The target is heme oxygenase from Pedobacter: MLQEKLKASTALLHDELENLMFVKSIMQRTLNVPQYRQILLTNYLAHLYYEEQIHQSISKQLAEALNIDKRKKTDALIADLRDVNLSVANLAKKFPVAEVSIPSESFALGAMYVLEGATLGGSVIVKQLLLNPNFPRDYSFNYYNVYAKDLMKNWQQFVAVLNTLPDEEHEQAIDGANFMFSAIAQLAKQIKDLEVEKSKDN

The starting binder is a nanobody, numbered sequentially along its chain: QVQLVETGGGLVQPGGSLKLSCAASGSISSLAWMGWYRQAPGKQRELVATMYANDLTYSEDSVKGRFTISRDNAKNTVYLQMNSLKPEDTAVYYCNALEPFRGYSQYWGQGTQVTVSS

Predicted starting complex, target first:
Amino acid sequence: MLQEKLKASTALLHDELENLMFVKSIMQRTLNVPQYRQILLTNYLAHLYYEEQIHQSISKQLAEALNIDKRKKTDALIADLRDVNLSVANLAKKFPVAEVSIPSESFALGAMYVLEGATLGGSVIVKQLLLNPNFPRDYSFNYYNVYAKDLMKNWQQFVAVLNTLPDEEHEQAIDGANFMFSAIAQLAKQIKDLEVEKSKDN
Amino acid sequence: QVQLVETGGGLVQPGGSLKLSCAASGSISSLAWMGWYRQAPGKQRELVATMYANDLTYSEDSVKGRFTISRDNAKNTVYLQMNSLKPEDTAVYYCNALEPFRGYSQYWGQGTQVTVSS
Repeated sequence: MLQEKLKASTALLHDELENLMFVKSIMQRTLNVPQYRQILLTNYLAHLYYEEQIHQSISKQLAEALNIDKRKKTDALIADLRDVNLSVANLAKKFPVAEVSIPSESFALGAMYVLEGATLGGSVIVKQLLLNPNFPRDYSFNYYNVYAKDLMKNWQQFVAVLNTLPDEEHEQAIDGANFMFSAIAQLAKQIKDLEVEKSKDN
Repeated sequence: QVQLVETGGGLVQPGGSLKLSCAASGSISSLAWMGWYRQAPGKQRELVATMYANDLTYSEDSVKGRFTISRDNAKNTVYLQMNSLKPEDTAVYYCNALEPFRGYSQYWGQGTQVTVSS
């Protein structure tokens, strides 16, 4: 099954990304608001730069099967950025849009495996953040709950589409997933480095 | 190794009730989500209800108000209370668990037959 190949081929990059995105601190309930801001910004830029281009590279037939218009997550991320006092206008200036080449539909679906897969942890993450004393009770966590009750249905629809890919397309899907993990990791490193420079400046 | 074992299926008359249980064993994460699917003869398997890690639940419209999903975290067990059963609820019911991190592994039980008939 392609999903098992994606899991195996991306495991190391997935581990690196979890470290960069403070998953240990989330699970230990020690995450702080500056770290949460870094997580939000990383996810926002990843979706801003890549999500629409990925969606537009999927055929009309598969886009209908995926209900692709309901998979846009940038509005939820914009709403959550307000909780941490980040302005979309200022972010666009600091982080100009990167040019992305999406070479095939199978590559796009592989990249989507990463973006859609990231939503699966959201209910766990929200539970841990609500139990973390560092966090205000009025944060909305819209991104982590973007699919709400439809989360399992949306994931199963996506896996069903992945399973339609013939074997000769599997390498393109693997390349897309590795690309997406690497792109998010690069954003996370850039953002972390900017926060370190701010701390030195006071 | 994760194993899911369903119990509680059987034959029941229309309007009756059943309670399905699914016990998870092995190294499943306490953060996994668990739920129920069903497959009627000649139909595709469909999602019935799921319990997410944050206790948010989903129920398909055709069973809303009649079926209730619940979970006992200490026993790693999910339940489906099925009330006001109809002949169209006749299906094999499958327990499902999903790990929300790390490759999103899914586990399936072998299924339990529910038959609603006079």

All structures and binding changes here are computed, and none is confirmed by measurement.

The first step changes Ala53 to Thr in the binder's CDR2, and the variant is predicted to bind far more loosely. Ala53 packs against target Val124, whereas the threonine variant cannot be placed reliably on the target. A branched side chain may be too bulky for this spot. The starting design remains the parent.

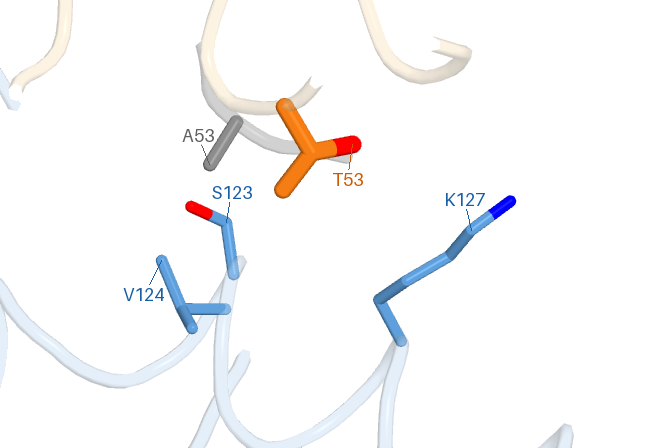
Ala53 to Thr near target Ser123, Val124 and Lys127, with the old side chain gray, the new one orange and target residues blue. Here and below, any dashes link polar atoms that lie close in one sampled model; the text follows the consensus of the predictions, so the two can differ.

Checked in silico, Arg102 to Tyr in CDR3 looks like a downgrade. The arginine forms a salt bridge with target Asp15 and lies against Glu18. With tyrosine the binding mode becomes uncertain, plausibly because a neutral ring cannot complement this acidic patch. Arg102 stays.

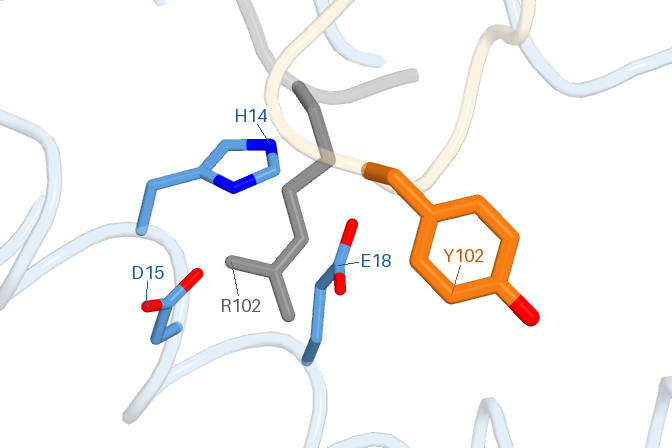
Arg102 to Tyr beside target His14, Asp15 and Glu18.

Following Tyr104 to Lys, also in CDR3, predicted binding is severely impaired. The tyrosine sits among target His14, Tyr113, Gly117, Leu120 and Trp155 and hydrogen-bonds to the Gly117 backbone. No dependable complex emerges with lysine, whose thin, charged chain probably suits this largely nonpolar pocket poorly. The change is dropped.

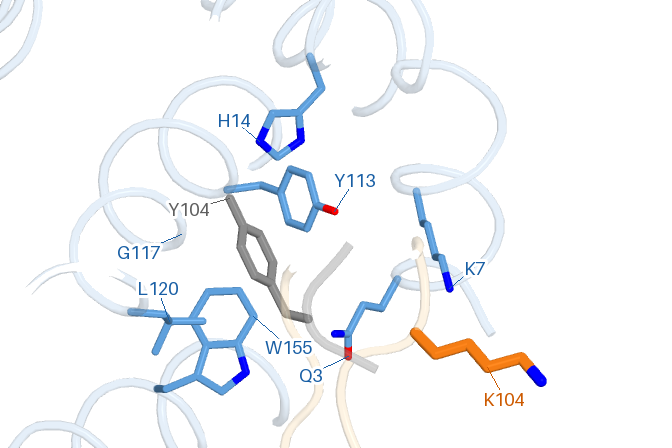
Tyr104 to Lys, with the variant laid onto the parent's pose, among target residues including His14, Tyr113, Leu120 and Trp155.

With Thr50 changed to Leu in CDR2, the binder is expected to hold the target more loosely. Thr50 only grazes target Met152, and the variant has no well-defined position. Leucine might crowd its neighbors, but so faint a contact does not explain the loss. Thr50 is retained.

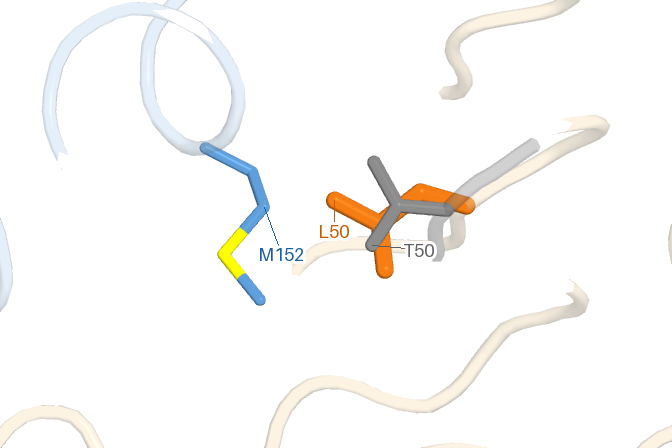
Thr50 to Leu next to target Met152.

Phe101 to Leu in CDR3 computes as a major downgrade. The phenyl ring rests on target Gly121, Val124 and Ile125, while the leucine variant finds no convincing fit. Leucine is hydrophobic too, which suggests that this surface needs the breadth or flatness of a ring. The parent is unchanged.

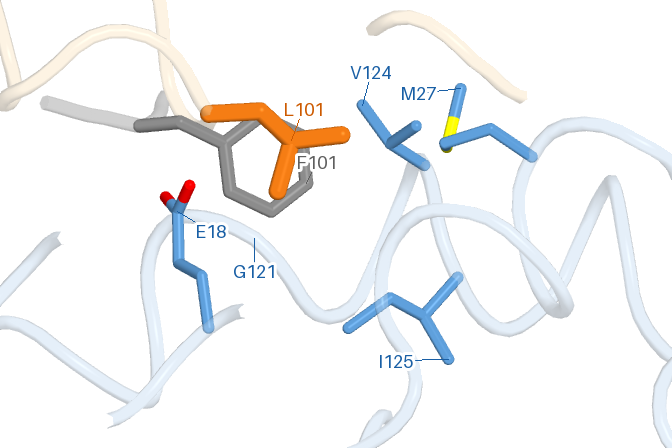
Phe101 to Leu near target Met27, Gly121, Val124 and Ile125.

After Ser105 to Ala in CDR3, the modelled complex shows impaired binding. The serine hydrogen-bonds to target Lys7, which alanine, lacking a hydroxyl, merely brushes. Binder Arg102 also loses its salt bridge to Asp15, and binder Lys64 comes near the like charge of target Lys149. The hydroxyl may help position the loop, and Ser105 is kept.

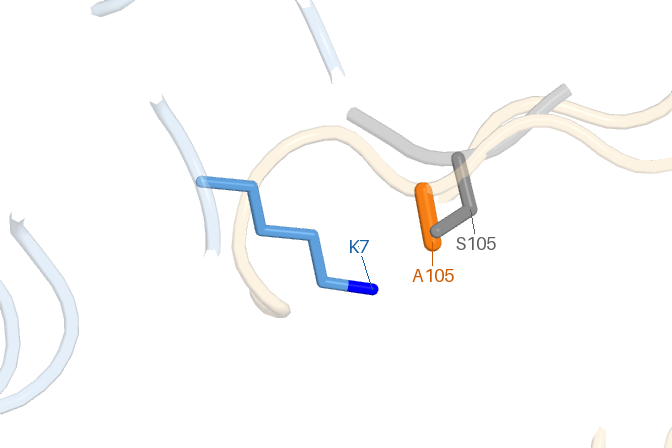
Ser105 to Ala beside target Lys7.

Once Leu98 to Met and Tyr104 to Trp are made together in CDR3, the binder is predicted to bind far more tightly. Position 98 shifts its packing from target Met152 to Leu120. Trp104 preserves the contacts with His14, Gly117 and Leu120 and the hydrogen bond to the Gly117 backbone, and it reaches Phe181, though Tyr113 and Trp155 drop away. Binder Tyr37 and Thr50 now pack against Met152, while Pro100 loses its backbone bond to Gly121. The larger ring may fill the pocket better, but the two contributions cannot be separated. The double variant becomes the parent.

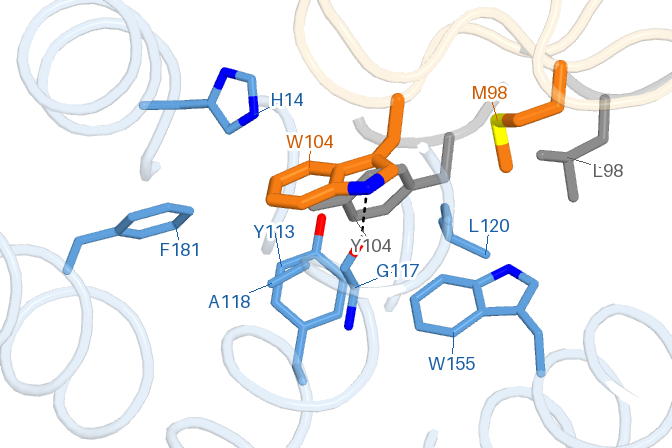
Leu98 to Met and Tyr104 to Trp among target residues including His14, Gly117, Leu120 and Phe181.

In silico, Ala32 to Gly in CDR1 looks like an upgrade. Both residues hydrogen-bond through their backbone to target Ser123. The gains lie elsewhere: binder Trp104 adds packing on Val114, and Gln106 recovers a hydrogen bond to Gln156 present in the starting design. Removing the methyl group may let the binder settle more closely. Gly32 is carried forward.

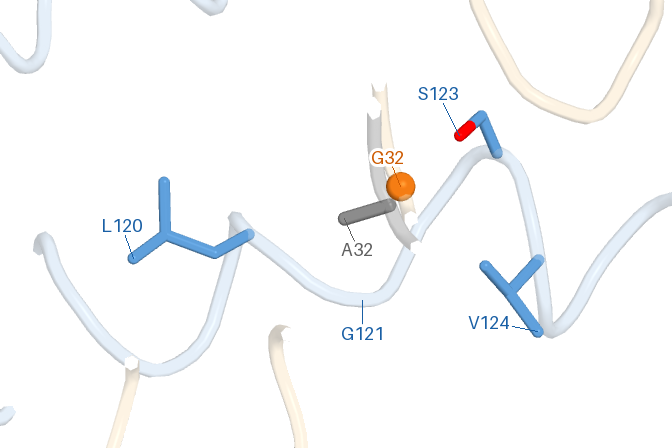
Ala32 to Gly near target Leu120, Gly121, Ser123 and Val124.

The next step, Thr57 to Ile in CDR2, improves predicted binding. Either side chain makes only glancing contact with target Lys149, although binder Trp33 gains packing against Val124. The effect may be indirect, as the contacts at position 57 do not account for it. Ile57 joins the parent.

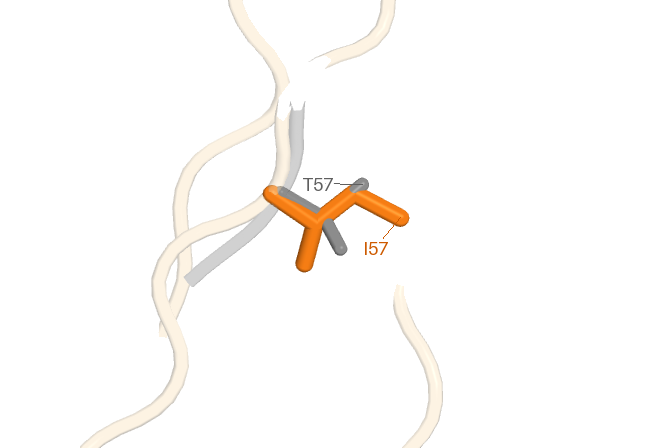
Thr57 to Ile, with no target residue close enough to be drawn.

With Phe101 changed to Met, the computed interaction is looser. In the current parent, the CDR3 ring spans target Val23, Met27, Gly121, Val124 and Ile125, of which methionine retains only Met27 and Ile125. As with leucine, an aliphatic chain seems unable to cover this broad patch. Phe101 stays.

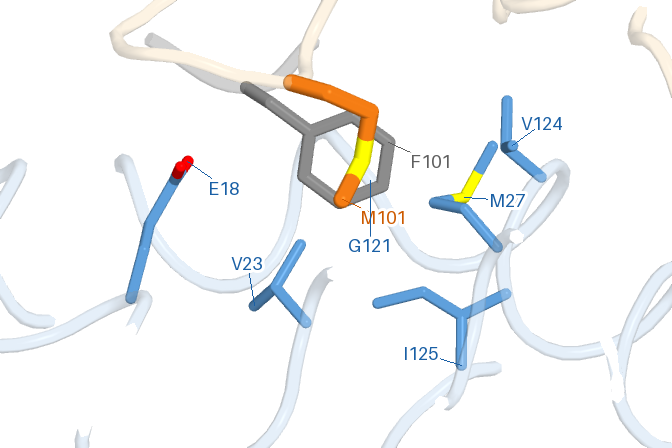
Phe101 to Met near target Val23, Met27, Val124 and Ile125.

Modelled together, Tyr58 to Asp in CDR2 and Ser105 to Gly in CDR3 amount to a steep downgrade. Tyr58 lies against target Lys149 and Lys153. Aspartate keeps only Lys149 and brings its negative charge close to target Asp150. Gly105, like alanine earlier, forfeits the hydrogen bond to Lys7. Repulsion and the missing hydroxyl could both contribute, and neither change is kept.

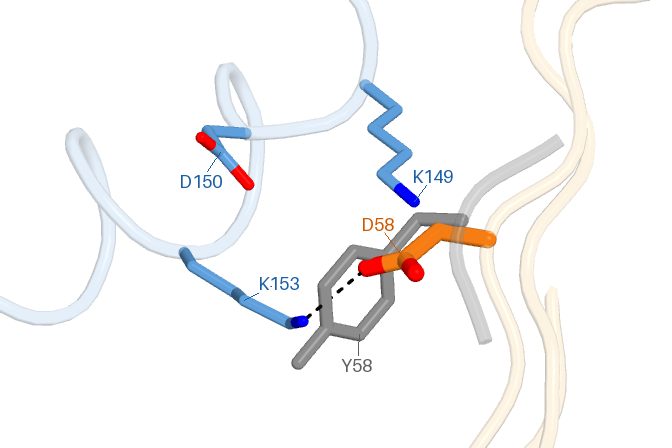
Tyr58 to Asp beside target Lys149, Asp150 and Lys153.

Following Asn54 to Thr in CDR2, predicted binding falls sharply. Asparagine packs against target Ser123, whereas threonine makes no lasting contact. The interface rearranges: binder Asp55 gains a salt bridge to target Lys127, but Tyr52 loses its packing and backbone hydrogen bond at Lys149. Asparagine often stabilizes tight turns, so a branched replacement may distort the loop. Asn54 is retained.

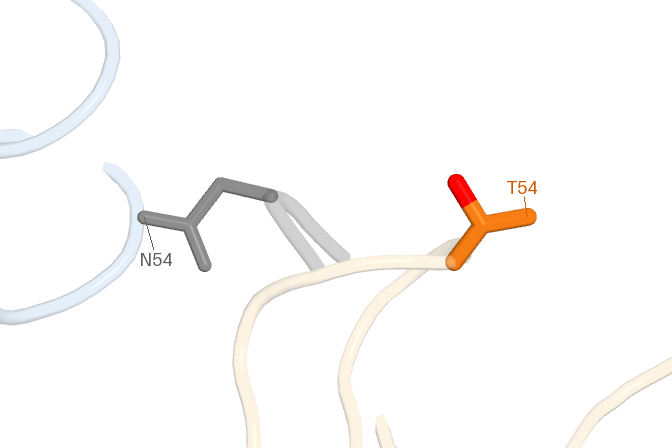
Asn54 to Thr, with the parent laid onto the new pose and no target residue close enough to be drawn.

When Leu56 to Trp and Ile57 to Phe are combined in CDR2, the binder is expected to bind much more loosely. Leu56 nestles against target Ala148 and Lys149, but tryptophan leaves them and only skims Ser123. Phe57 loses even isoleucine's faint contact with Lys149. Again binder Asp55 pairs with Lys127 and Tyr52 loses its bond to the Lys149 backbone. The added bulk may displace the loop, though neither change can be blamed alone. The parent stands.

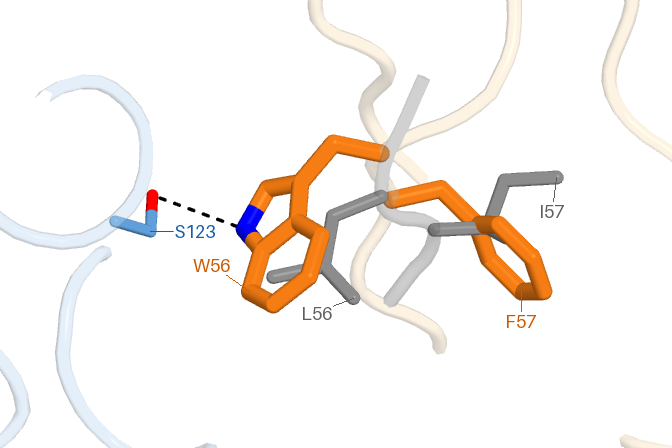
Leu56 to Trp and Ile57 to Phe, with the parent laid onto the new pose and target Ser123 drawn.

Gln106 to Arg in CDR3 appears in silico to be a large downgrade. Glutamine hydrogen-bonds to target Gln156, and the arginine variant yields no trustworthy arrangement. A longer, charged side chain probably cannot reproduce this pairing of neutral amides. Gln106 stays.

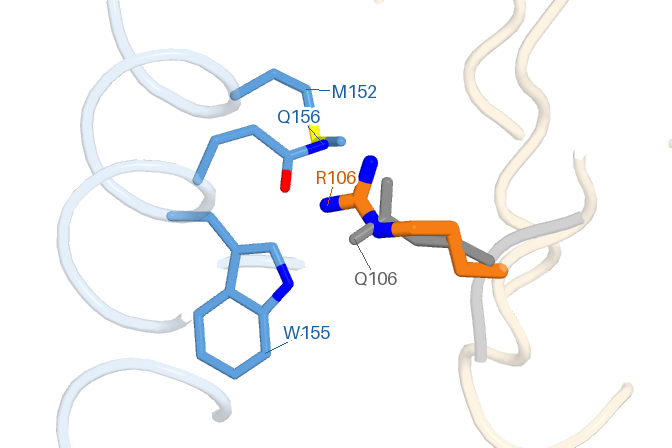
Gln106 to Arg, with the variant laid onto the parent's pose, near target Met152, Trp155 and Gln156.

After Ala53 to Phe in CDR2, the complex shows greatly impaired predicted binding. In the parent, Ala53 packs against target Ser123 and Val124 and hydrogen-bonds to Ser123 through its backbone. Phenylalanine gives these up for a marginal contact with Lys127. Together with the threonine result, this suggests little room beyond a methyl group. The change is discarded.

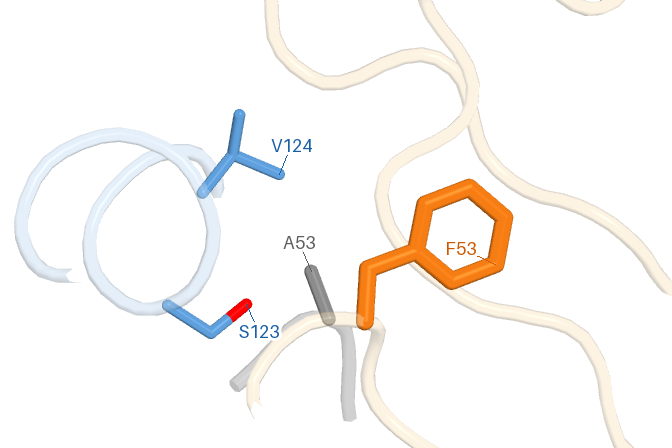
Ala53 to Phe beside target Ser123 and Val124.

The best design overall carries Ala32 to Gly, Thr57 to Ile, Leu98 to Met and Tyr104 to Trp. It is predicted to bind far better than the starting nanobody, through a confidently modelled interface.

Its sequence is: QVQLVETGGGLVQPGGSLKLSCAASGSISSLGWMGWYRQAPGKQRELVATMYANDLIYSEDSVKGRFTISRDNAKNTVYLQMNSLKPEDTAVYYCNAMEPFRGWSQYWGQGTQVTVSS

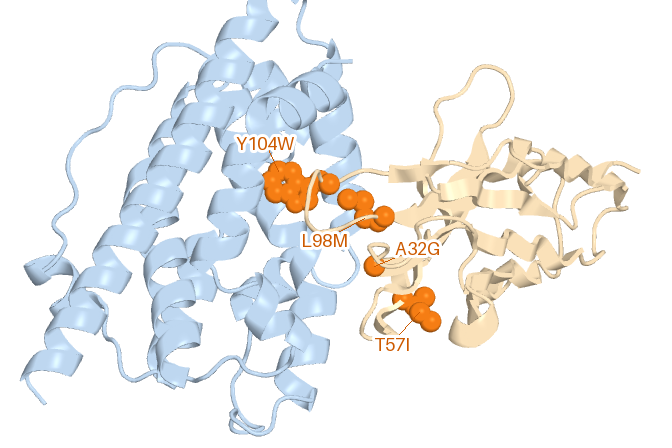
The whole final complex, with the target pale blue, the binder pale orange and side chains that differ from the start as orange spheres.

Against this target, the predictions favor two aromatic anchors in CDR3. Trp104, introduced alongside Met98, occupies the pocket lined by target His14, Tyr113, Val114, Gly117, Leu120, Trp155 and Phe181, while Phe101 covers the patch from Val23 and Met27 to Val124 and Ile125. Around them, the favored polar pairs are binder Arg102 with target Asp15, Ser105 with Lys7, and Gln106 with Gln156. Binder Trp33, Tyr37, Leu47 and Tyr52, never varied, add contacts around target Leu151, Met152 and Gln156.

Near target Ser123, the predictions favor compact binder residues: Gly32, Ala53 and Asn54. Leu56 and Tyr58 supply packing around target Lys149, with Ile57 apparently helping indirectly. They disfavor added bulk at binder positions 50 and 53, aliphatic chains at 101, lysine at 104 and disruption of the polar pairs. On the weaker evidence of paired changes, large rings at 56 and 57 and an acidic residue near target Asp150 are also best avoided.